# Editing a minibinder against an oxo-4-hydroxy-4-carboxy-5-ureidoimidazoline decarboxylase domain

The target was a fungal oxo-4-hydroxy-4-carboxy-5-ureidoimidazoline decarboxylase domain-containing protein.

Target sequence: MASLPPISSLPSLDTEERARVLDTLFEPCRQLHTLSVSLLREKTFSAYDELINAVGNQLRGLFESDLESDAKWLDSILSAHPRLGEKKVDSEQSRKEQAQLNQGDPNEAEKLAELNRKYEETFPGLRYVVFVNGRSRPVIMQDMQRRIERGDLRQEKLDAIQAMCDIASDRAKKLGG

Starting minibinder, 63 residues: DYDFLFRNLQKMDLEEIFSFLKQNAKYPLLAGILEELVENPGLTREEALEIVKKEFDEERRRQ

The predicted pose of the binder on its target:
Amino acid sequence: MASLPPISSLPSLDTEERARVLDTLFEPCRQLHTLSVSLLREKTFSAYDELINAVGNQLRGLFESDLESDAKWLDSILSAHPRLGEKKVDSEQSRKEQAQLNQGDPNEAEKLAELNRKYEETFPGLRYVVFVNGRSRPVIMQDMQRRIERGDLRQEKLDAIQAMCDIASDRAKKLGG
Amino acid sequence: DYDFLFRNLQKMDLEEIFSFLKQNAKYPLLAGILEELVENPGLTREEALEIVKKEFDEERRRQ
């Protein structure tokens, strides 16, 4: 069972242990480890929400950077989340969060797969990221369609960063952090 | 990209740098840097970063 260490212990953890905290909160992602593992050593946080906000600010920094390398790195981190409806999901937390979405009519699963393809065609290099928060598949699919129709790449990246932080915050609460 | 990697490696302590290189040793450049650091025990963090910078710059020139 996944767990989070006491927030005060983070500076004393080794690199692998700090990387596991990031994987639990956000998703397994080596690009995120490279960005954030030293932050967890250098800064003292009083709560996991403070840590999550600090990581979110690092991602927004990459978003606002004029450097192409920062943009590419951000894209890699944003695409680390599994697609909605994907049967092979690496993390226990992501699997639990998608459980309701993976129940249902096979025709709806095909529609979701098609929406994932349309989303990724509209926004090359991105995957749709959303904090599901118990919402039903039709509600989530309507949101996907609306964002595809909006077609605003920069807003999608900002929405993805915020969704990642919201997901991490929910995970921290559920894991007792 | 080498610029992003180096900026982030500069924030790391030596243990974090070694961990990064070991996790990414499938890339020949990074495996080679790891081997060089291992062959020179007792390097400071700053010396290790100088080696990384030199190898990144040399690889960039080869492109």

Structures and outcomes alike came from predicting and rating each interface by computer, not from measurement.

## Trial 1: Q23E

Q23E was predicted to bind far worse than the starting design, which remained the current lead. Q23, in the binder's second helix, had hydrogen-bonded through its backbone to target R30. Glutamate might seem a natural partner for arginine, but the variant could not be placed reliably on the target, leaving no contacts to explain the result.

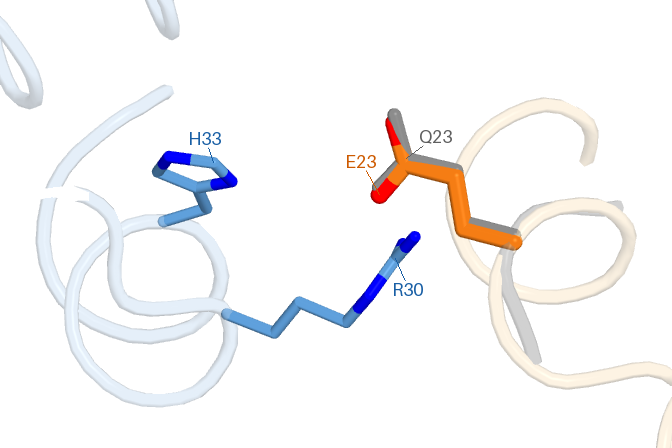
Q23E overlaid on the earlier pose, with the old side chain gray, the new one orange and target R30 and H33 blue. Only one of the repeated predictions is pictured each time, with dashes for its possible hydrogen bonds; a bond that most other predictions lack is treated as absent in the text.

## Trial 2: M12R+Q23R

M12R+Q23R underperformed badly in silico. Binder M12, in the loop between the first two helices, had rested against target T34, while Q23 bonded to target R30. No dependable binding mode emerged. Both edits added positive charge facing a surface with arginines of its own, so repulsion was plausible, but their effects could not be separated.

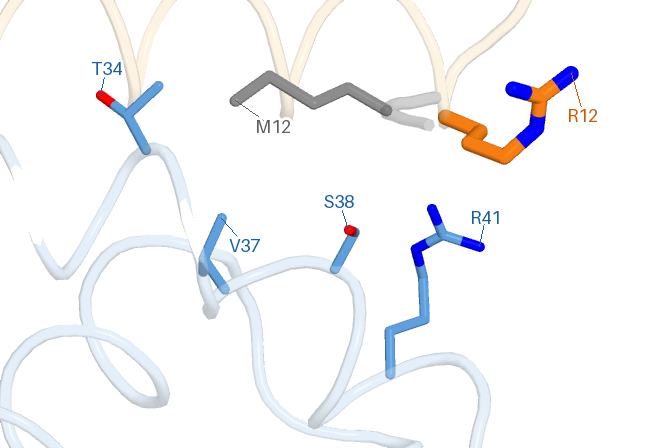
M12R overlaid on the earlier pose, near target T34, V37, S38 and R41.

## Trial 3: L5S

L5S made a much poorer predicted binder. L5, in the binder's first helix, had lain against target W73, and with serine the docking became uncertain. A small polar side chain probably could not replace leucine's hydrophobic cover of the indole ring.

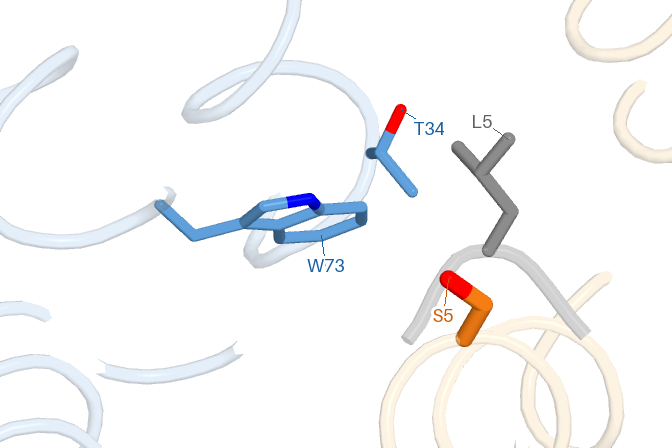
L5S with target T34 and W73.

## Trial 4: K11R

With K11R, the design was predicted to bind much worse. K11, in the first helix, had made a backbone hydrogen bond to target R41. Arginine preserved both the charge and the backbone, yet the variant had no trustworthy placement. The old contact did not explain so large a loss.

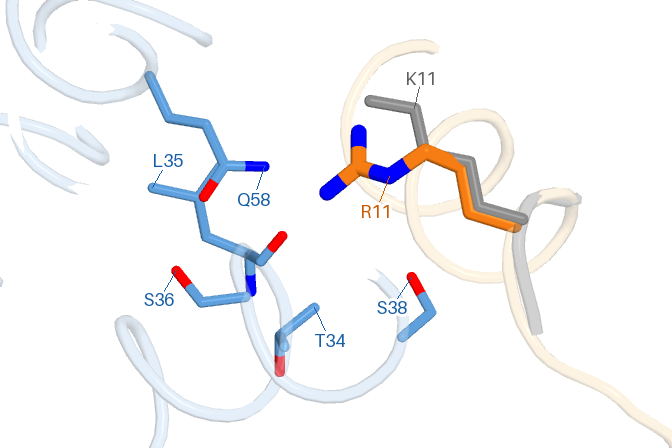
K11R overlaid on the earlier pose, near target T34, L35, S36, S38 and Q58.

## Trial 5: E16T

E16T heavily underperformed the current lead in silico. From the second helix, binder E16 had formed salt bridges with target R18 and R41 while fitting against T15 and S38. The threonine variant gave no reliable complex, presumably because a short, neutral side chain could neither reach nor balance the two arginines.

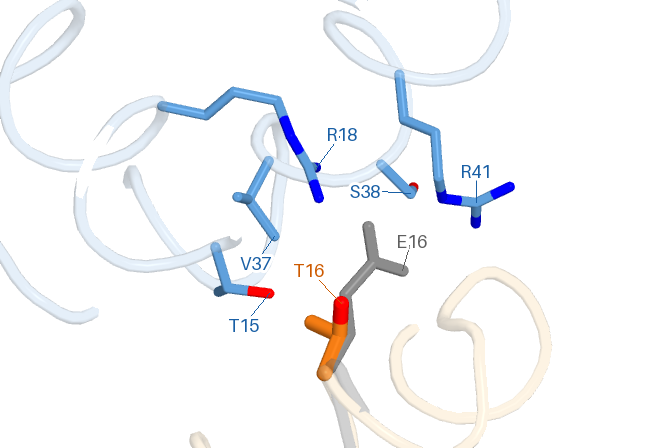
E16T overlaid on the earlier pose, among target T15, R18, V37, S38 and R41.

## Trial 6: E15L

The E15L variant was a far poorer predicted binder. E15, also in the binder's second helix, had hydrogen-bonded to target T15. Leucine's side chain cannot bond to a hydroxyl, which may have mattered, although the variant's position was too uncertain to check.

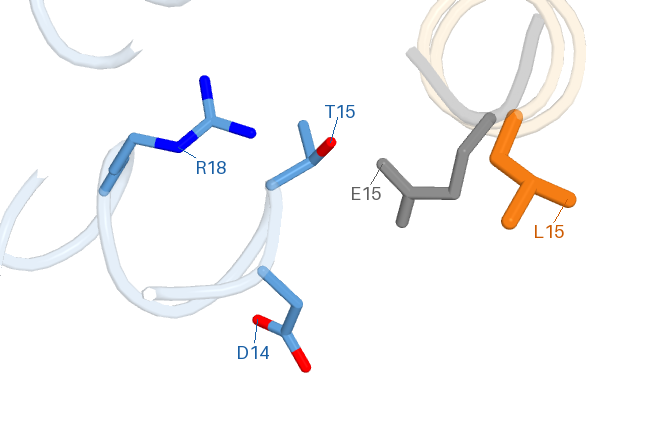
E15L overlaid on the earlier pose, beside target D14, T15 and R18.

## Trial 7: K11M+E16Q

K11M+E16Q was predicted to bind far worse. Both original residues had engaged target R41, K11 through its backbone and E16 through its charge, and the new contacts could not be established. Neutralizing E16 was a reasonable suspect, but this pair did not isolate it.

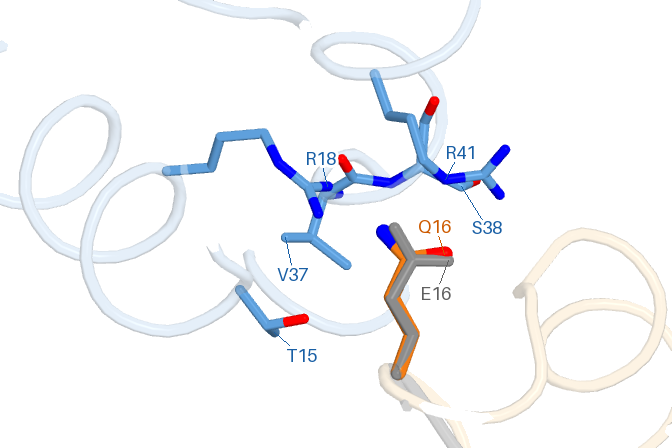
E16Q overlaid on the earlier pose, among target T15, R18, V37, S38 and R41.

## Trial 8: E16D

E16D underperformed by a wide margin in silico. Aspartate kept the negative charge that had paired with target R18 and R41, but no convincing arrangement of the chains was found. Since aspartate is one methylene shorter than glutamate, the site appeared to need reach as well as charge.

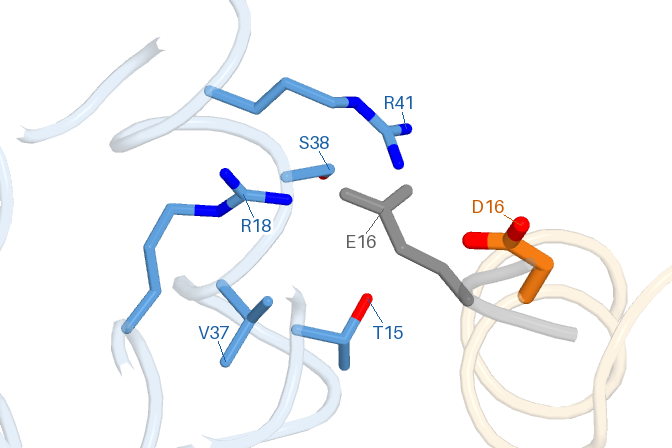
E16D with target T15, R18, V37, S38 and R41.

## Trial 9: S19F

S19F was predicted to bind better and became the current lead. In the second helix, serine had touched only target T15, whereas phenylalanine spread across target T15, E16, A19 and H33. The broad ring probably filled space that serine had left open.

Nearby contacts shifted too. Binder F20 settled against target T34, and binder E15 against target T15, though close to the like charge of target D14. Binder Q23 lost its backbone bond to target R30.

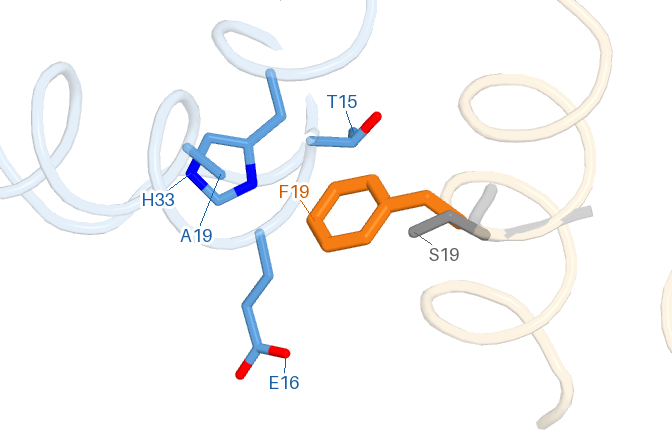
S19F with target T15, E16, A19 and H33.

## Trial 10: Q23E

Added to S19F, Q23E outperformed the current lead in silico and was carried forward. Like the glutamine, E23 lay against target R30 and H33 and hydrogen-bonded to H33. Elsewhere, binder F4 picked up contact with target L62.

A negative charge beside R30 plausibly helped, even without a salt bridge. The same edit had been very damaging in trial 1, suggesting that its value depended on F19 first seating this helix.

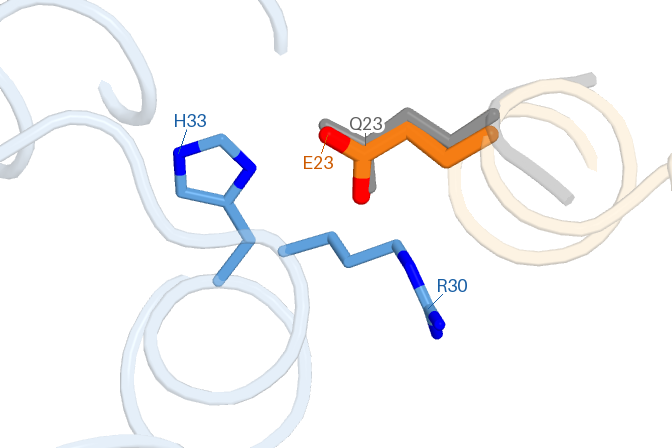
Q23E with target R30 and H33.

## Trial 11: F19L

F19L gave a much poorer predicted binder. Leucine still met target T15 but no longer reached target E16, A19 or H33. Binder E15 also moved clear of the like charge on target D14, which did not compensate. Hydrophobicity alone seemed insufficient at position 19 without the ring's size and flat shape.

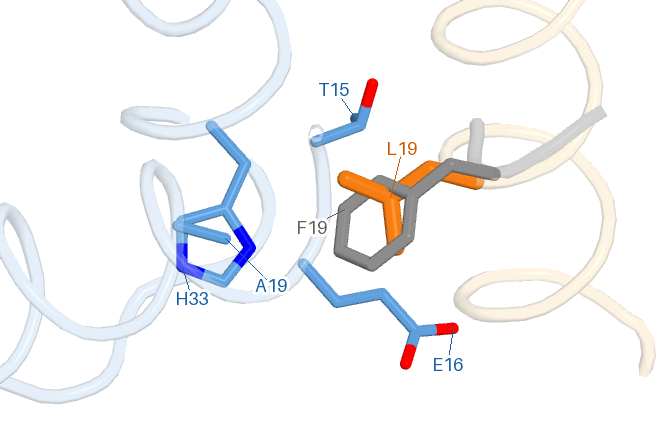
F19L with target T15, E16, A19 and H33.

## Trial 12: E15D

E15D left predicted binding about the same and was not kept. Aspartate retained the hydrogen bond to target T15, giving up both the packing there and the unfavorable closeness to target D14. Those changes may have cancelled. Together with E15L, this suggested that the hydrogen bond mattered more than side-chain length.

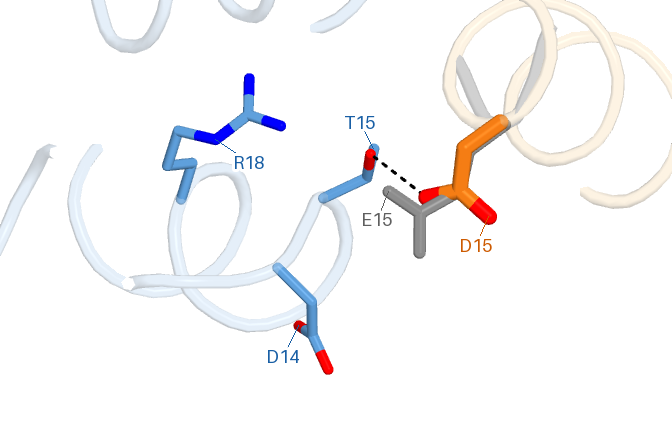
E15D with target D14, T15 and R18.

## Trial 13: K26L

K26L was predicted to bind worse and was dropped. K26, in a binder loop, had sat near the like charge of target R30, while leucine made no lasting contact with the target. Removing a repulsion would ordinarily help, so the contacts did not account for this outcome.

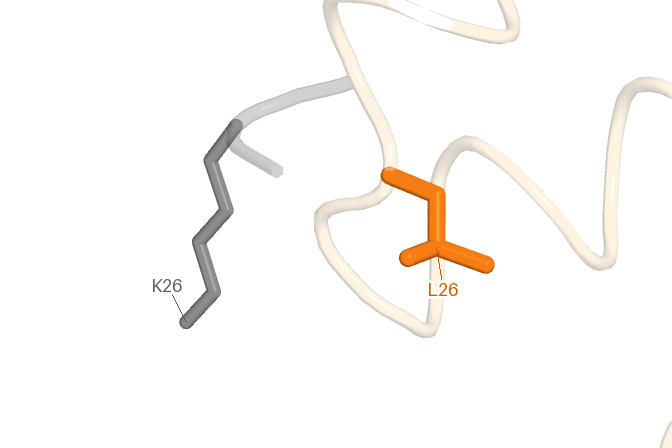
K26L, with the old binder overlaid on the new pose and no target residue near enough to draw.

## Trial 14: K11R

This time K11R performed about as well as the current lead in silico, and lysine was retained. R11 kept the backbone bond to target R41 and added a hydrogen bond to the backbone of target L35, without evident benefit. The contrast with trial 4 suggested that the interface had become more tolerant with F19 and E23 in place.

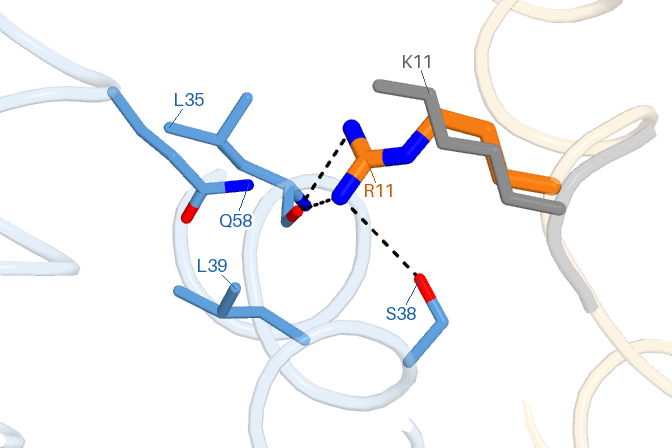
K11R with target L35, S38, L39 and Q58.

## Trial 15: L5Y+K26D

L5Y+K26D produced a better predicted binder, which became the current lead. Y5 lay on target W73 as leucine had, now offering an aromatic ring. D26 turned the like-charge encounter with target R30 into a salt bridge.

Target R30 also gained a bond from the backbone of binder E23 and contact with binder N24. In the first helix, R7 gained a hydrogen bond to target S69, while F4 lost contact with target L62. Both edits made chemical sense, but neither was tried alone, so the gain belonged to the pair.

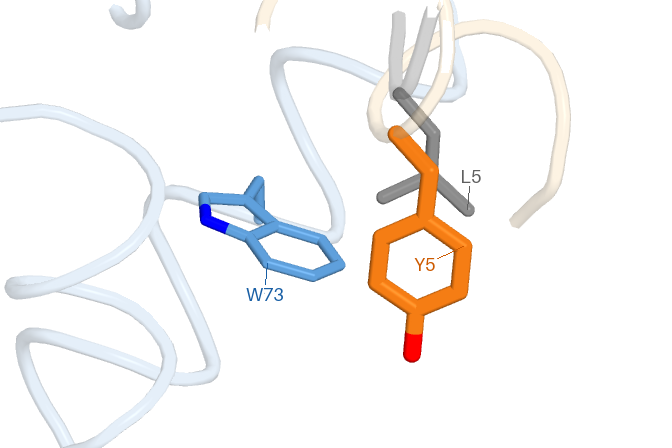
L5Y with target W73.

## Trial 16: E16Q

On its own, E16Q was predicted to bind far worse, and the binder had no well-defined position. Glutamine has roughly glutamate's length but cannot form its salt bridges to target R18 and R41. Where E16D had pointed to reach, this edit pointed to charge.

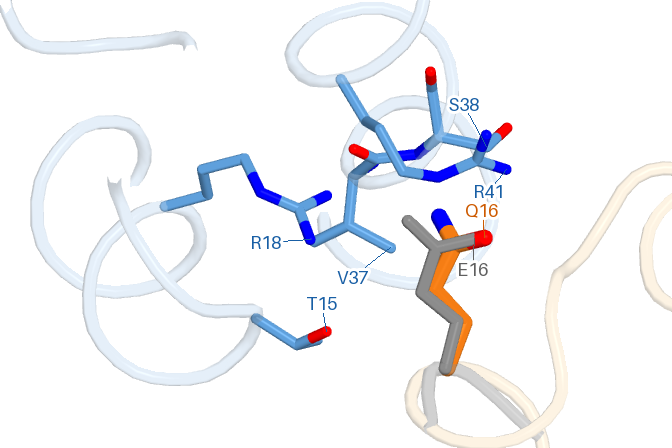
E16Q overlaid on the earlier pose, among target T15, R18, V37, S38 and R41.

## Trial 17: E16A

E16A underperformed severely in silico. Alanine only grazed target T15, leaving the salt bridges and the packing on target S38 and R41 behind. Binder K11 also lost its backbone bond to R41, so the glutamate may have helped hold that arginine in place for other partners.

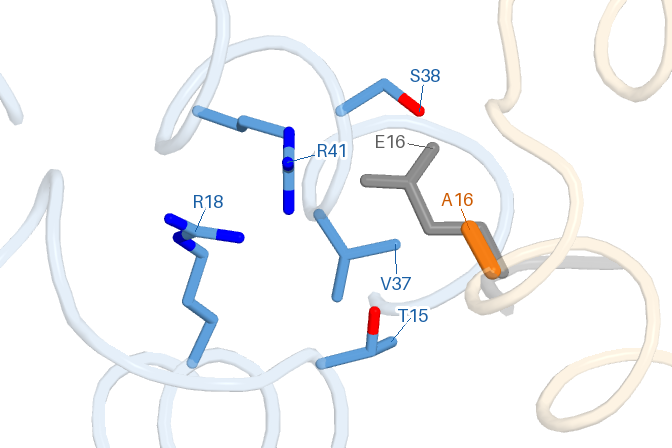
E16A with target T15, R18, V37, S38 and R41.

## Trial 18: L9I+E23Q

L9I+E23Q was a far poorer predicted binder than the current lead. Position 9, in the first helix, had no persistent target contact with either side chain. Q23 kept the hydrogen bonds to target R30 and H33 but no longer fitted closely against them. Binder R7 lost its bond to target S69, and binder N24 its packing against R30. Beta-branched isoleucine might have disturbed the binder's own helix packing, though L9I was not tested alone.

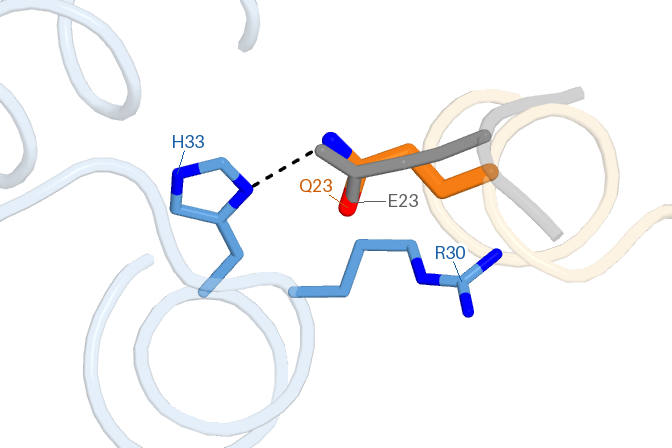
E23Q with target R30 and H33.

## Trial 19: E23Q

E23Q alone was predicted to bind worse and was not kept. Glutamine preserved the backbone bond to target R30, the hydrogen bond to target H33 and the packing on both. With those contacts unchanged, the likeliest cause was lost charge attraction near R30, consistent with trial 10. The larger drop in trial 18 suggested that L9I had added harm there.

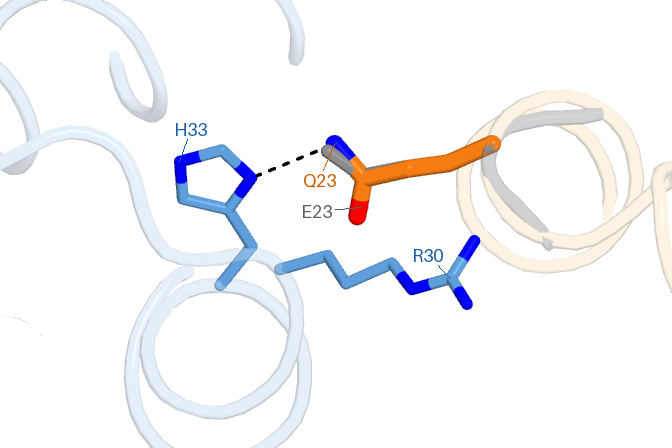
E23Q beside target R30 and H33.

## The final design

The best design carried L5Y+S19F+Q23E+K26D. It was predicted to bind far better than the starting design, with a confidently modelled interface.

Final sequence: DYDFYFRNLQKMDLEEIFFFLKENADYPLLAGILEELVENPGLTREEALEIVKKEFDEERRRQ

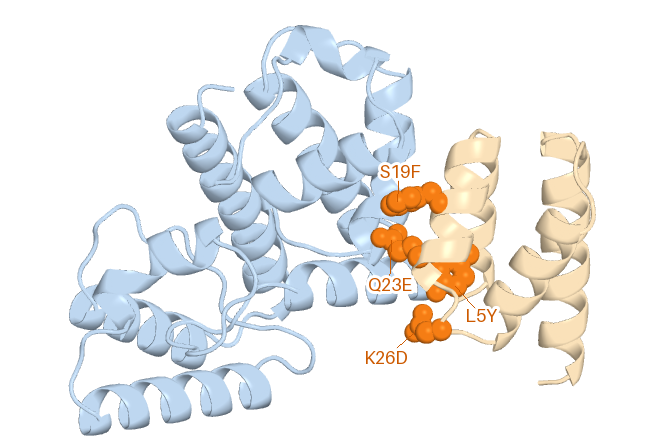
The whole final complex, with the target pale blue, the binder pale orange and the side chains that differ from the start as orange spheres.

## What this target wants from a binder

The predictions favored acidic side chains facing the target's arginines. The clearest case was glutamate at binder position 16, bridging target R18 and R41, where every shorter or neutral replacement was very costly. Phenylalanine at 19 supplied broad packing over target T15, E16, A19 and H33, which neither serine nor leucine matched. With that ring present, glutamate was preferred to glutamine at 23, beside target R30 and H33.

Aspartate at binder position 26, pairing with target R30, and tyrosine at 5, covering target W73, were favored together. Position 15 accepted either acid as a hydrogen-bond partner for target T15. The salt bridges from binder R7 to target D70 and from binder D13 to target R41 appeared in both the starting and final designs, but were never tested by an edit.

The predictions argued against serine at binder position 5, leucine at 15 or 26, arginines together at 12 and 23, and probably isoleucine at 9. Arginine at 11 was neutral at best. They also favored judging each edit in context, since the same glutamate at 23 was harmful before F19 was in place and helpful afterward.